Side-chain changes in a nanobody modelled against a Xenorhabdus budapestensis fimbrial adhesin

The target is a fimbrial adhesin protein from Xenorhabdus budapestensis, possibly a single domain of it: MLVNMGEIRASEFRGINSTAGTKDFRLEFDCDPNAKVNIILDGRPAKSGINNIWALDYNSDNVTETGIGLQILFYNQLVEIRKPIKANAKYVTHFSFPLRARYIQTHPRITPGKADVTTTITLTYE

The starting nanobody (VHH), numbered sequentially along its chain, is: DVQLQASGGGSVQAGGSLRLSCVASQNISSFYELGWYRQVPGSQRERVALINFLGESYAGSVEGRFTISRDNAKNSIYLQMNNLKPEDSAVYYCRAEDFDEYWGQGTQVTVSS

Computed backbone of the complex, before any changes:
Amino acid sequence: MLVNMGEIRASEFRGINSTAGTKDFRLEFDCDPNAKVNIILDGRPAKSGINNIWALDYNSDNVTETGIGLQILFYNQLVEIRKPIKANAKYVTHFSFPLRARYIQTHPRITPGKADVTTTITLTYE
Amino acid sequence: DVQLQASGGGSVQAGGSLRLSCVASQNISSFYELGWYRQVPGSQRERVALINFLGESYAGSVEGRFTISRDNAKNSIYLQMNNLKPEDSAVYYCRAEDFDEYWGQGTQVTVSS
Repeated sequence: MLVNMGEIRASEFRGINSTAGTKDFRLEFDCDPNAKVNIILDGRPAKSGINNIWALDYNSDNVTETGIGLQILFYNQLVEIRKPIKANAKYVTHFSFPLRARYIQTHPRITPGKADVTTTITLTYE
Repeated sequence: DVQLQASGGGSVQAGGSLRLSCVASQNISSFYELGWYRQVPGSQRERVALINFLGESYAGSVEGRFTISRDNAKNSIYLQMNNLKPEDSAVYYCRAEDFDEYWGQGTQVTVSS
């Protein structure tokens, strides 16, 4: 699944913890009736011990820190890396989870470059 | 642009029952949260009952007496209210949320002692 974040200008950020480039997307999957499902979003954290900011993917242009990371929101709350989101198929067997992705400024200065992020999504049944 | 139409309110004596309905103008299967809130004049709206991807939840004051349900084919959500008390008197609003939130116009419930 690919979410196009578009181009984000450094001027859209207003200091550490400011955010920009919000994009809405849906995570869709099917499950058996009455299944209890855990959805786990995994990836590389921007800093050890911080579990709600994904680091940007490595590339030749981003050998040093760019000064931004990615956040994912569900239900207007920050999604935590490796923390399960629980779902129950009592009413639907096709899920369409409304998620928001946004960039967050983690350093006083931002360097230009690619801002791709890879997130691994794992579904497990209980 | 989602429209929600609430109905089913009315007057009832304490201990009685009412069933509220809310019809959405579009498919409700895509909303991750559907629910009922209530408000008395001079107070903020309070959560009564929700259905989301985690399941059903209720405010403590109504648990065991109220039941939220949905009918996806009719794009409707319901609130079955049993053993009504005077403190349940309020305007009841249905709410739906995906990326944005949408509110119904409300329906008045009045419970006399």

None of these binders was made or assayed, and all structures and binding effects are computed predictions.

The first step, E33->D in the binder's CDR1, is predicted to be deleterious. The change keeps the negative charge on a shorter side chain. Neither the starting design nor the variant can be placed reliably on the target, so contacts offer no explanation.

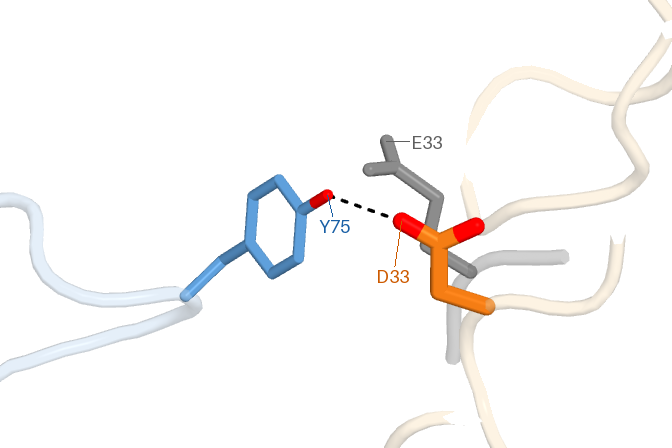
E33->D with target Y75, showing the old side chain in gray, the new one in orange and the target in blue. Throughout, dashed lines are the polar contacts of just the one model drawn; only those that persist from model to model count as bonds in the text.

Changing I51->L in CDR2 is predicted to be damaging. Leucine matches isoleucine in size but branches farther from the backbone. The binding mode is again unresolved, and the starting design remains the parent sequence.

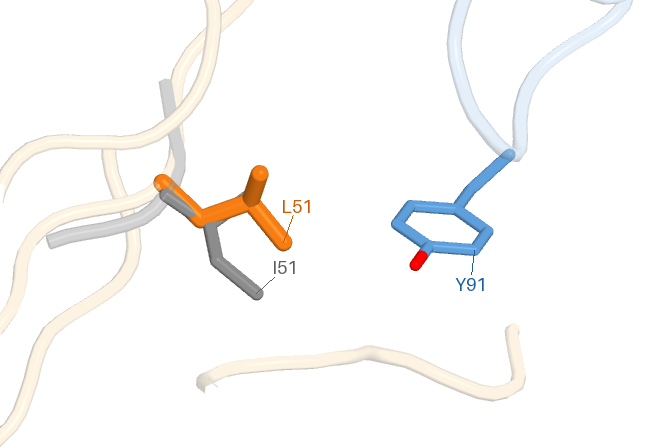
I51->L with target Y91.

Together, S29->L in CDR1 and F53->Y and L54->F in CDR2 are predicted to be advantageous. The nanobody now adopts a defined pose. Its Y53 lies against target V92, F95, S96 and F97, makes a main-chain hydrogen bond with N88, and also hydrogen-bonds to the backbone of S96. Binder F54 rests on target F74, I85 and K86, while L29 only grazes target V92. Aromatic rings plausibly suit this largely nonpolar surface, although the step does not separate the three contributions. All three changes enter the parent sequence.

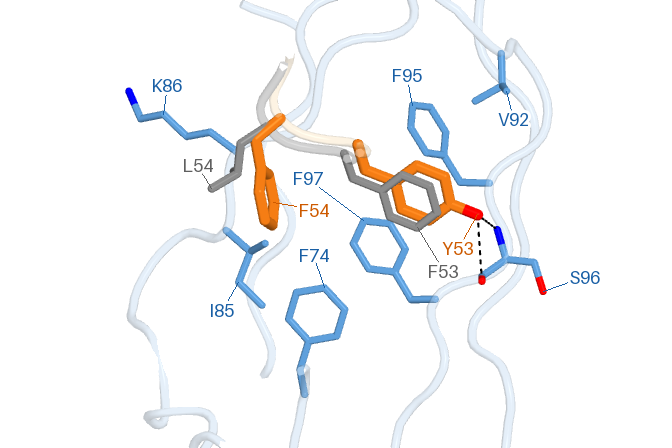
F53->Y and L54->F with target F74, I85, K86, V92, F95, S96 and F97.

E56->D in CDR2 is predicted to be neutral. Either acid forms a salt bridge with target K90 and meets target Y91 through both a hydrogen bond and packing. The shorter side chain apparently reaches the same partners, and the parent sequence keeps E56.

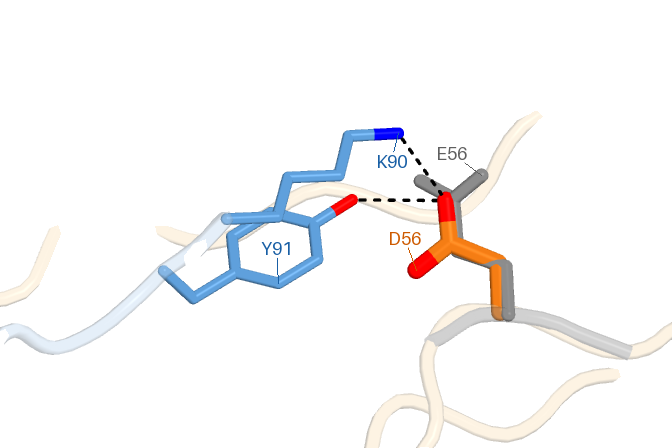
E56->D with target K90 and Y91.

The pairing of I51->V in CDR2 with D98->L in CDR3 is predicted to be severely damaging, and the defined pose is lost. In the parent sequence, I51 sits against target Y91 and D98 forms a salt bridge with target R26. Valine offers less surface to the ring and leucine cannot pair with a charge, so either change could contribute.

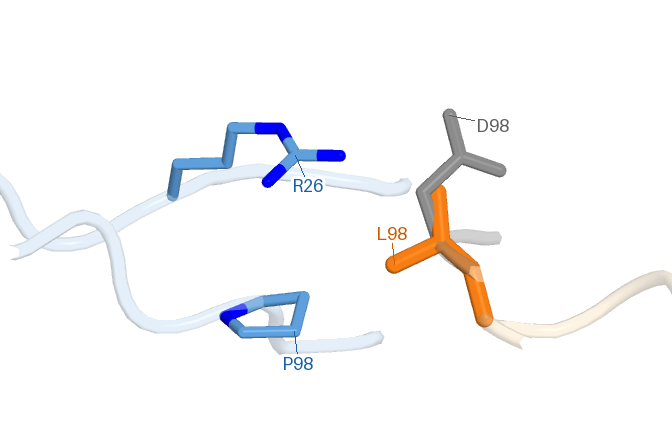
D98->L with target R26 and P98.

I51->E with Y53->R, both in CDR2, is predicted to be strongly deleterious. The variant has no dependable position on the target. Charges replace the side chains that met target Y91 and the V92, F95 and F97 patch. The cost of burying those charges is a likely cause, but it cannot be assigned to one position.

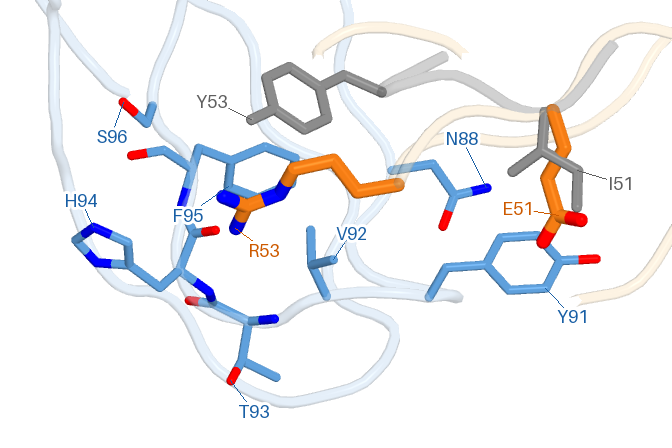
Y53->R and I51->E, overlaid on the earlier design's pose, with target N88, Y91, V92, T93, H94, F95 and S96.

Y32->F in CDR1 is predicted to be beneficial. Both rings nestle against target F74, Y75 and P98, so the contacts alone do not account for the gain. The tyrosine hydroxyl makes no hydrogen bond to the target, and removing it may avoid burying an unpaired polar group. F32 is carried forward.

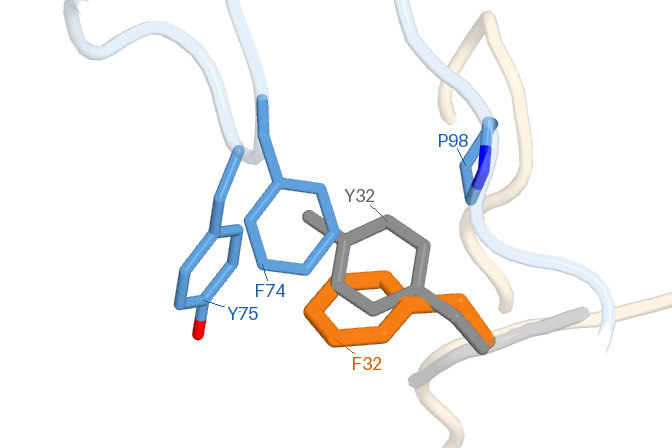
Y32->F with target F74, Y75 and P98.

Combining F32->Y in CDR1 with Y53->F in CDR2 is predicted to be highly damaging, leaving the binding mode uncertain. This variant differs only at position 53 from the earlier parent sequence that carried Y32 and docked well. That comparison points to the binder's Y53 hydroxyl, probably through its hydrogen bond to the backbone of target S96. A hydroxyl thus appears useful at position 53, where it has a partner, and unhelpful at position 32.

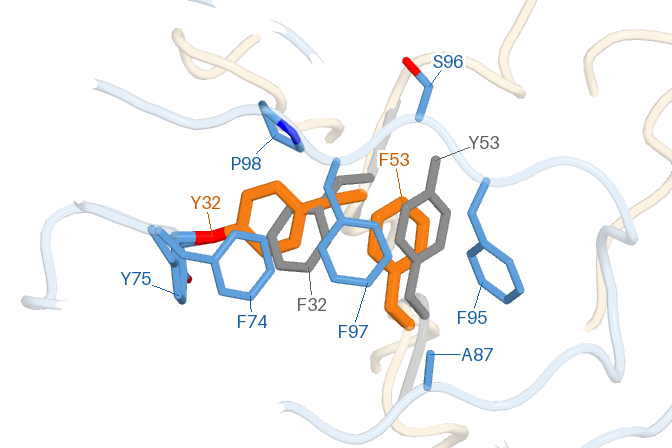
Y53->F and F32->Y with target F74, Y75, A87, F95, S96, F97 and P98.

The set F32->Y, Y53->D and D98->G, spanning all three CDRs, is predicted to be severely deleterious. No reliable complex emerges. The variant restores the less favorable hydroxyl at binder position 32, replaces the ring that covered target F95 and F97 with a small acid, and removes the charge that paired with target R26. These effects cannot be separated here.

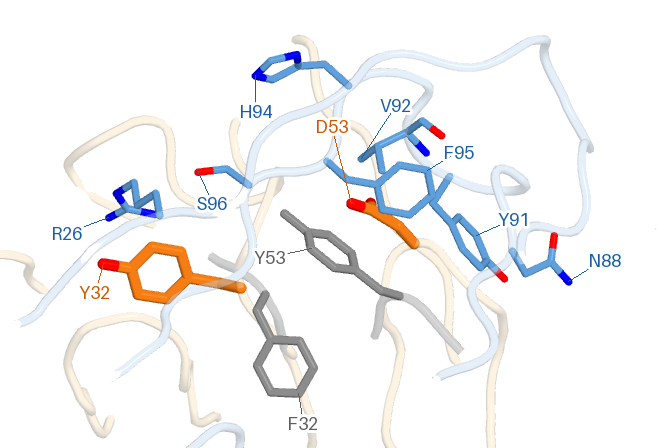
Y53->D and F32->Y, overlaid on the earlier design's pose, with target R26, N88, Y91, V92, H94, F95 and S96.

E56->D in CDR2 together with E97->L in CDR3 is predicted to be advantageous. D56 retains the interactions with target K90 and Y91, and L97 leans on target Y75 as the glutamate did. Because E56->D was neutral in an earlier parent sequence, L97 is the likelier source of the gain, though it is not tried alone. A nonpolar side chain may suit the tyrosine ring better than a carboxylate does. Both changes are kept.

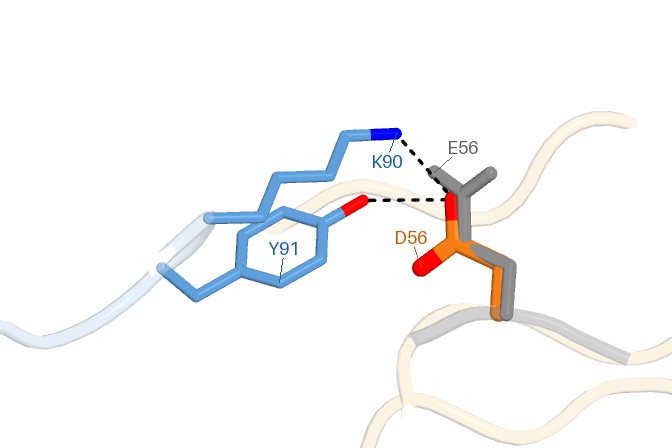
E56->D with target K90 and Y91.

On its own, D98->L in CDR3 is predicted to be strongly damaging. The leucine touches target R26 and P98, but the salt bridge to R26 is gone, and binder E33 and F54 lose contact with target Y75. Nonpolar contact appears to be a poor substitute for the charge pair. This change may also be enough to explain the earlier result with I51->V.

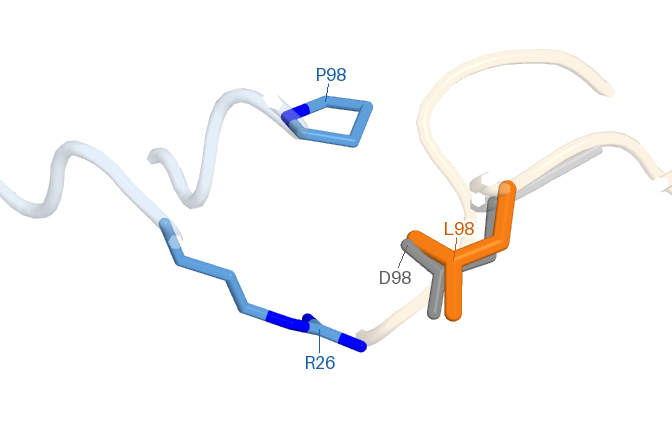
D98->L with target R26 and P98.

I28->L in CDR1, S57->E in CDR2 and D100->E in CDR3 are jointly predicted to be tolerated. Binder positions 28 and 57 make no persistent contact before or after, and E100 preserves the salt bridge with target R100. Elsewhere, binder L29, F54 and F99 gain contact with target V92, F97 and R100, respectively, while E33 and F54 disengage from target Y75. With no net benefit, the parent sequence stands.

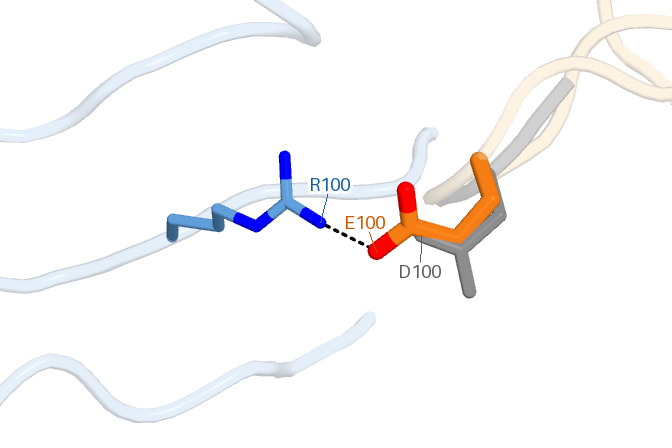
Binder D100->E with target R100.

D100->A in CDR3 is predicted to be deleterious. Alanine loses the salt bridge with target R100 and finds no stable replacement. Binder E33 and F54 again leave target Y75, while binder R95 gains a hydrogen bond to it and F54 reaches target F97. Since glutamate was tolerated in the preceding step, charge seems to matter more than length at binder position 100.

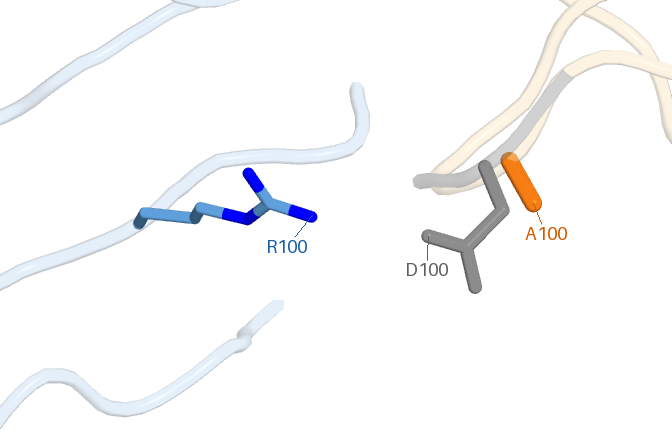
Binder D100->A with target R100.

The CDR1 pair S30->R and F32->I is predicted to be damaging. S30 only brushes target R26, whereas R30 makes a backbone hydrogen bond with it but brings two positive charges close together. I32 meets target F74, Y75 and P98 as the ring did. Binder F54 loses target I85, and L29 gains contact with target V92. Charge repulsion, a poorer fit of the smaller isoleucine, or both could be responsible.

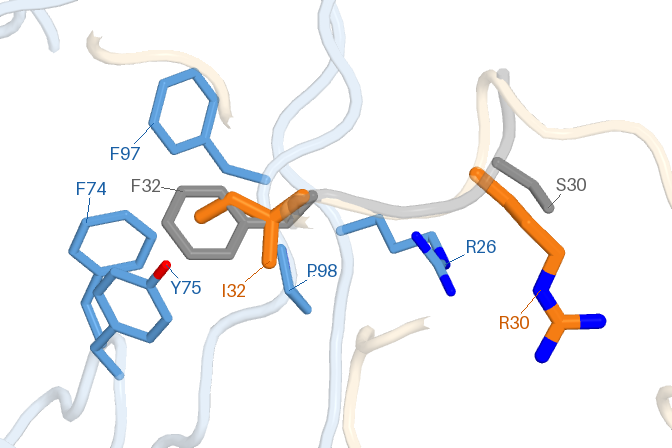
F32->I and S30->R with target R26, F74, Y75, F97 and P98.

For F99->M in CDR3, the effect is predicted to be deleterious. The phenylalanine spans target D24, F25, R26, P98 and L99 and makes a backbone hydrogen bond with target R100. Methionine retains only D24 and P98, suggesting that a slim, flexible chain covers these strands less well than a broad ring. Binder E33 and F54 also lose target Y75, and F54 gains target F97.

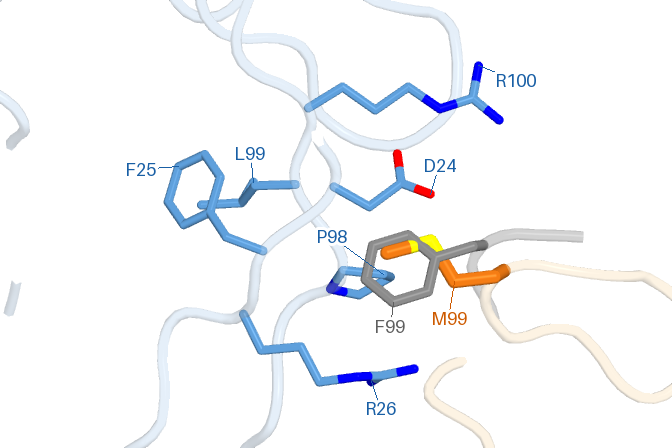
F99->M with target D24, F25, R26, P98, L99 and R100.

S30->Q in CDR1 is predicted to be neutral and is not retained. Glutamine, like serine, has only marginal contact with target R26. Binder F54 again trades target Y75 for F97, and E33 lets go of Y75. Because this rearrangement accompanies both neutral and damaging steps, it is unlikely to explain the damaging ones.

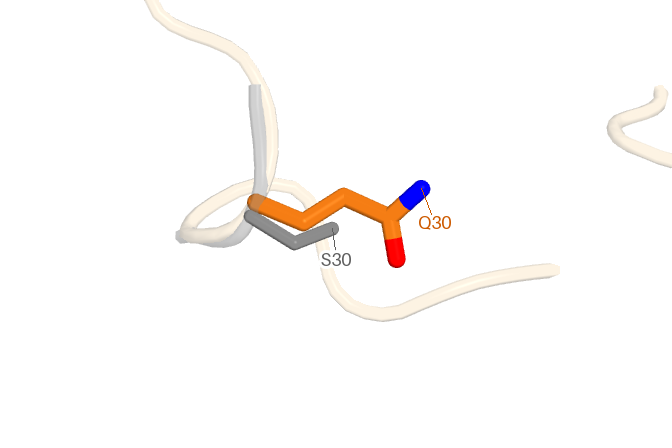
S30->Q, with no target residue near enough to be drawn.

Y53->H and D56->E in CDR2, with L97->W in CDR3, are predicted to be highly deleterious, and the pose becomes indeterminate. E56 served as well as aspartate earlier, which makes the other changes the likelier causes. Histidine may not reproduce the reach of Y53 to the backbone of target S96, and tryptophan may be too bulky beside target Y75. Neither is tested alone.

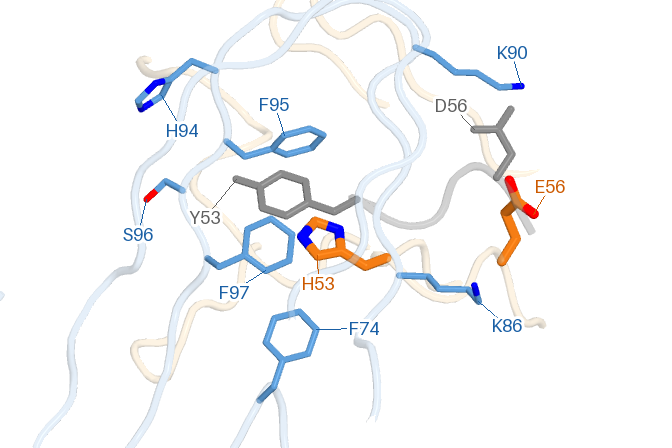
Y53->H and D56->E with target F74, K86, K90, H94, F95, S96 and F97.

E33->G in CDR1 is predicted to be tolerated. Glycine gives up the hydrogen bond and packing with target Y75, which binder F54 also leaves. Binder R95 hydrogen-bonds to Y75 instead, and L29 and F54 gain contact with target V92 and F97, perhaps in compensation. The E33 contact therefore looks dispensable, and it does not explain the cost of E33->D in the undocked starting design. The parent sequence is unchanged.

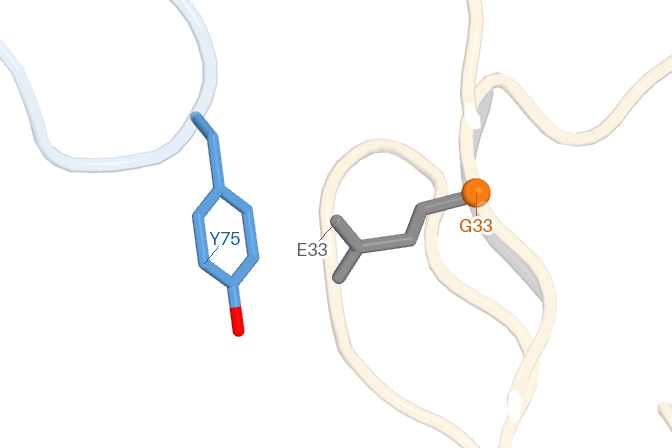
E33->G with target Y75.

The best design carries S29->L, Y32->F, F53->Y, L54->F, E56->D and E97->L. It has a confidently modelled interface and is predicted to be strongly advantageous relative to the start. Its sequence is: DVQLQASGGGSVQAGGSLRLSCVASQNILSFFELGWYRQVPGSQRERVALINYFGDSYAGSVEGRFTISRDNAKNSIYLQMNNLKPEDSAVYYCRALDFDEYWGQGTQVTVSS

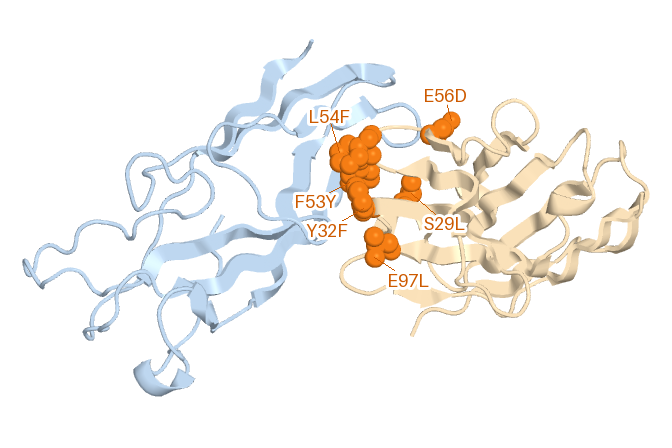
The final complex, with the target in pale blue, the binder in pale orange and the side chains that differ from the start as orange spheres.

For this target, the predictions favor aromatic side chains on its nonpolar surfaces and acids opposite its basic residues. Binder position 53 calls for tyrosine, which covers target V92, F95 and F97 and hydrogen-bonds to the S96 backbone. Phenylalanine is favored at binder position 32, against target F74, Y75 and P98, and at position 99, across target D24 to R26, P98 and L99. Binder F54 and L97 add nonpolar contact around target Y75, although each arrived with other changes. Target Y91 is met by binder I51 and by framework R70 and N72, the last through a hydrogen bond to its backbone.

The favored acids are aspartate at binder position 98 for target R26, and aspartate or glutamate at positions 56 and 100 for target K90 and R100. Binder positions 28, 33 and 57, and position 30 with an uncharged polar residue, show some latitude. The predictions argue against removing the charge at binder position 98 or 100, replacing Y53, adding a hydroxyl at position 32 or exchanging the ring at position 99 for a flexible chain. Less certainly, they also disfavor a charge at binder position 51 or a positive side chain beside target R26.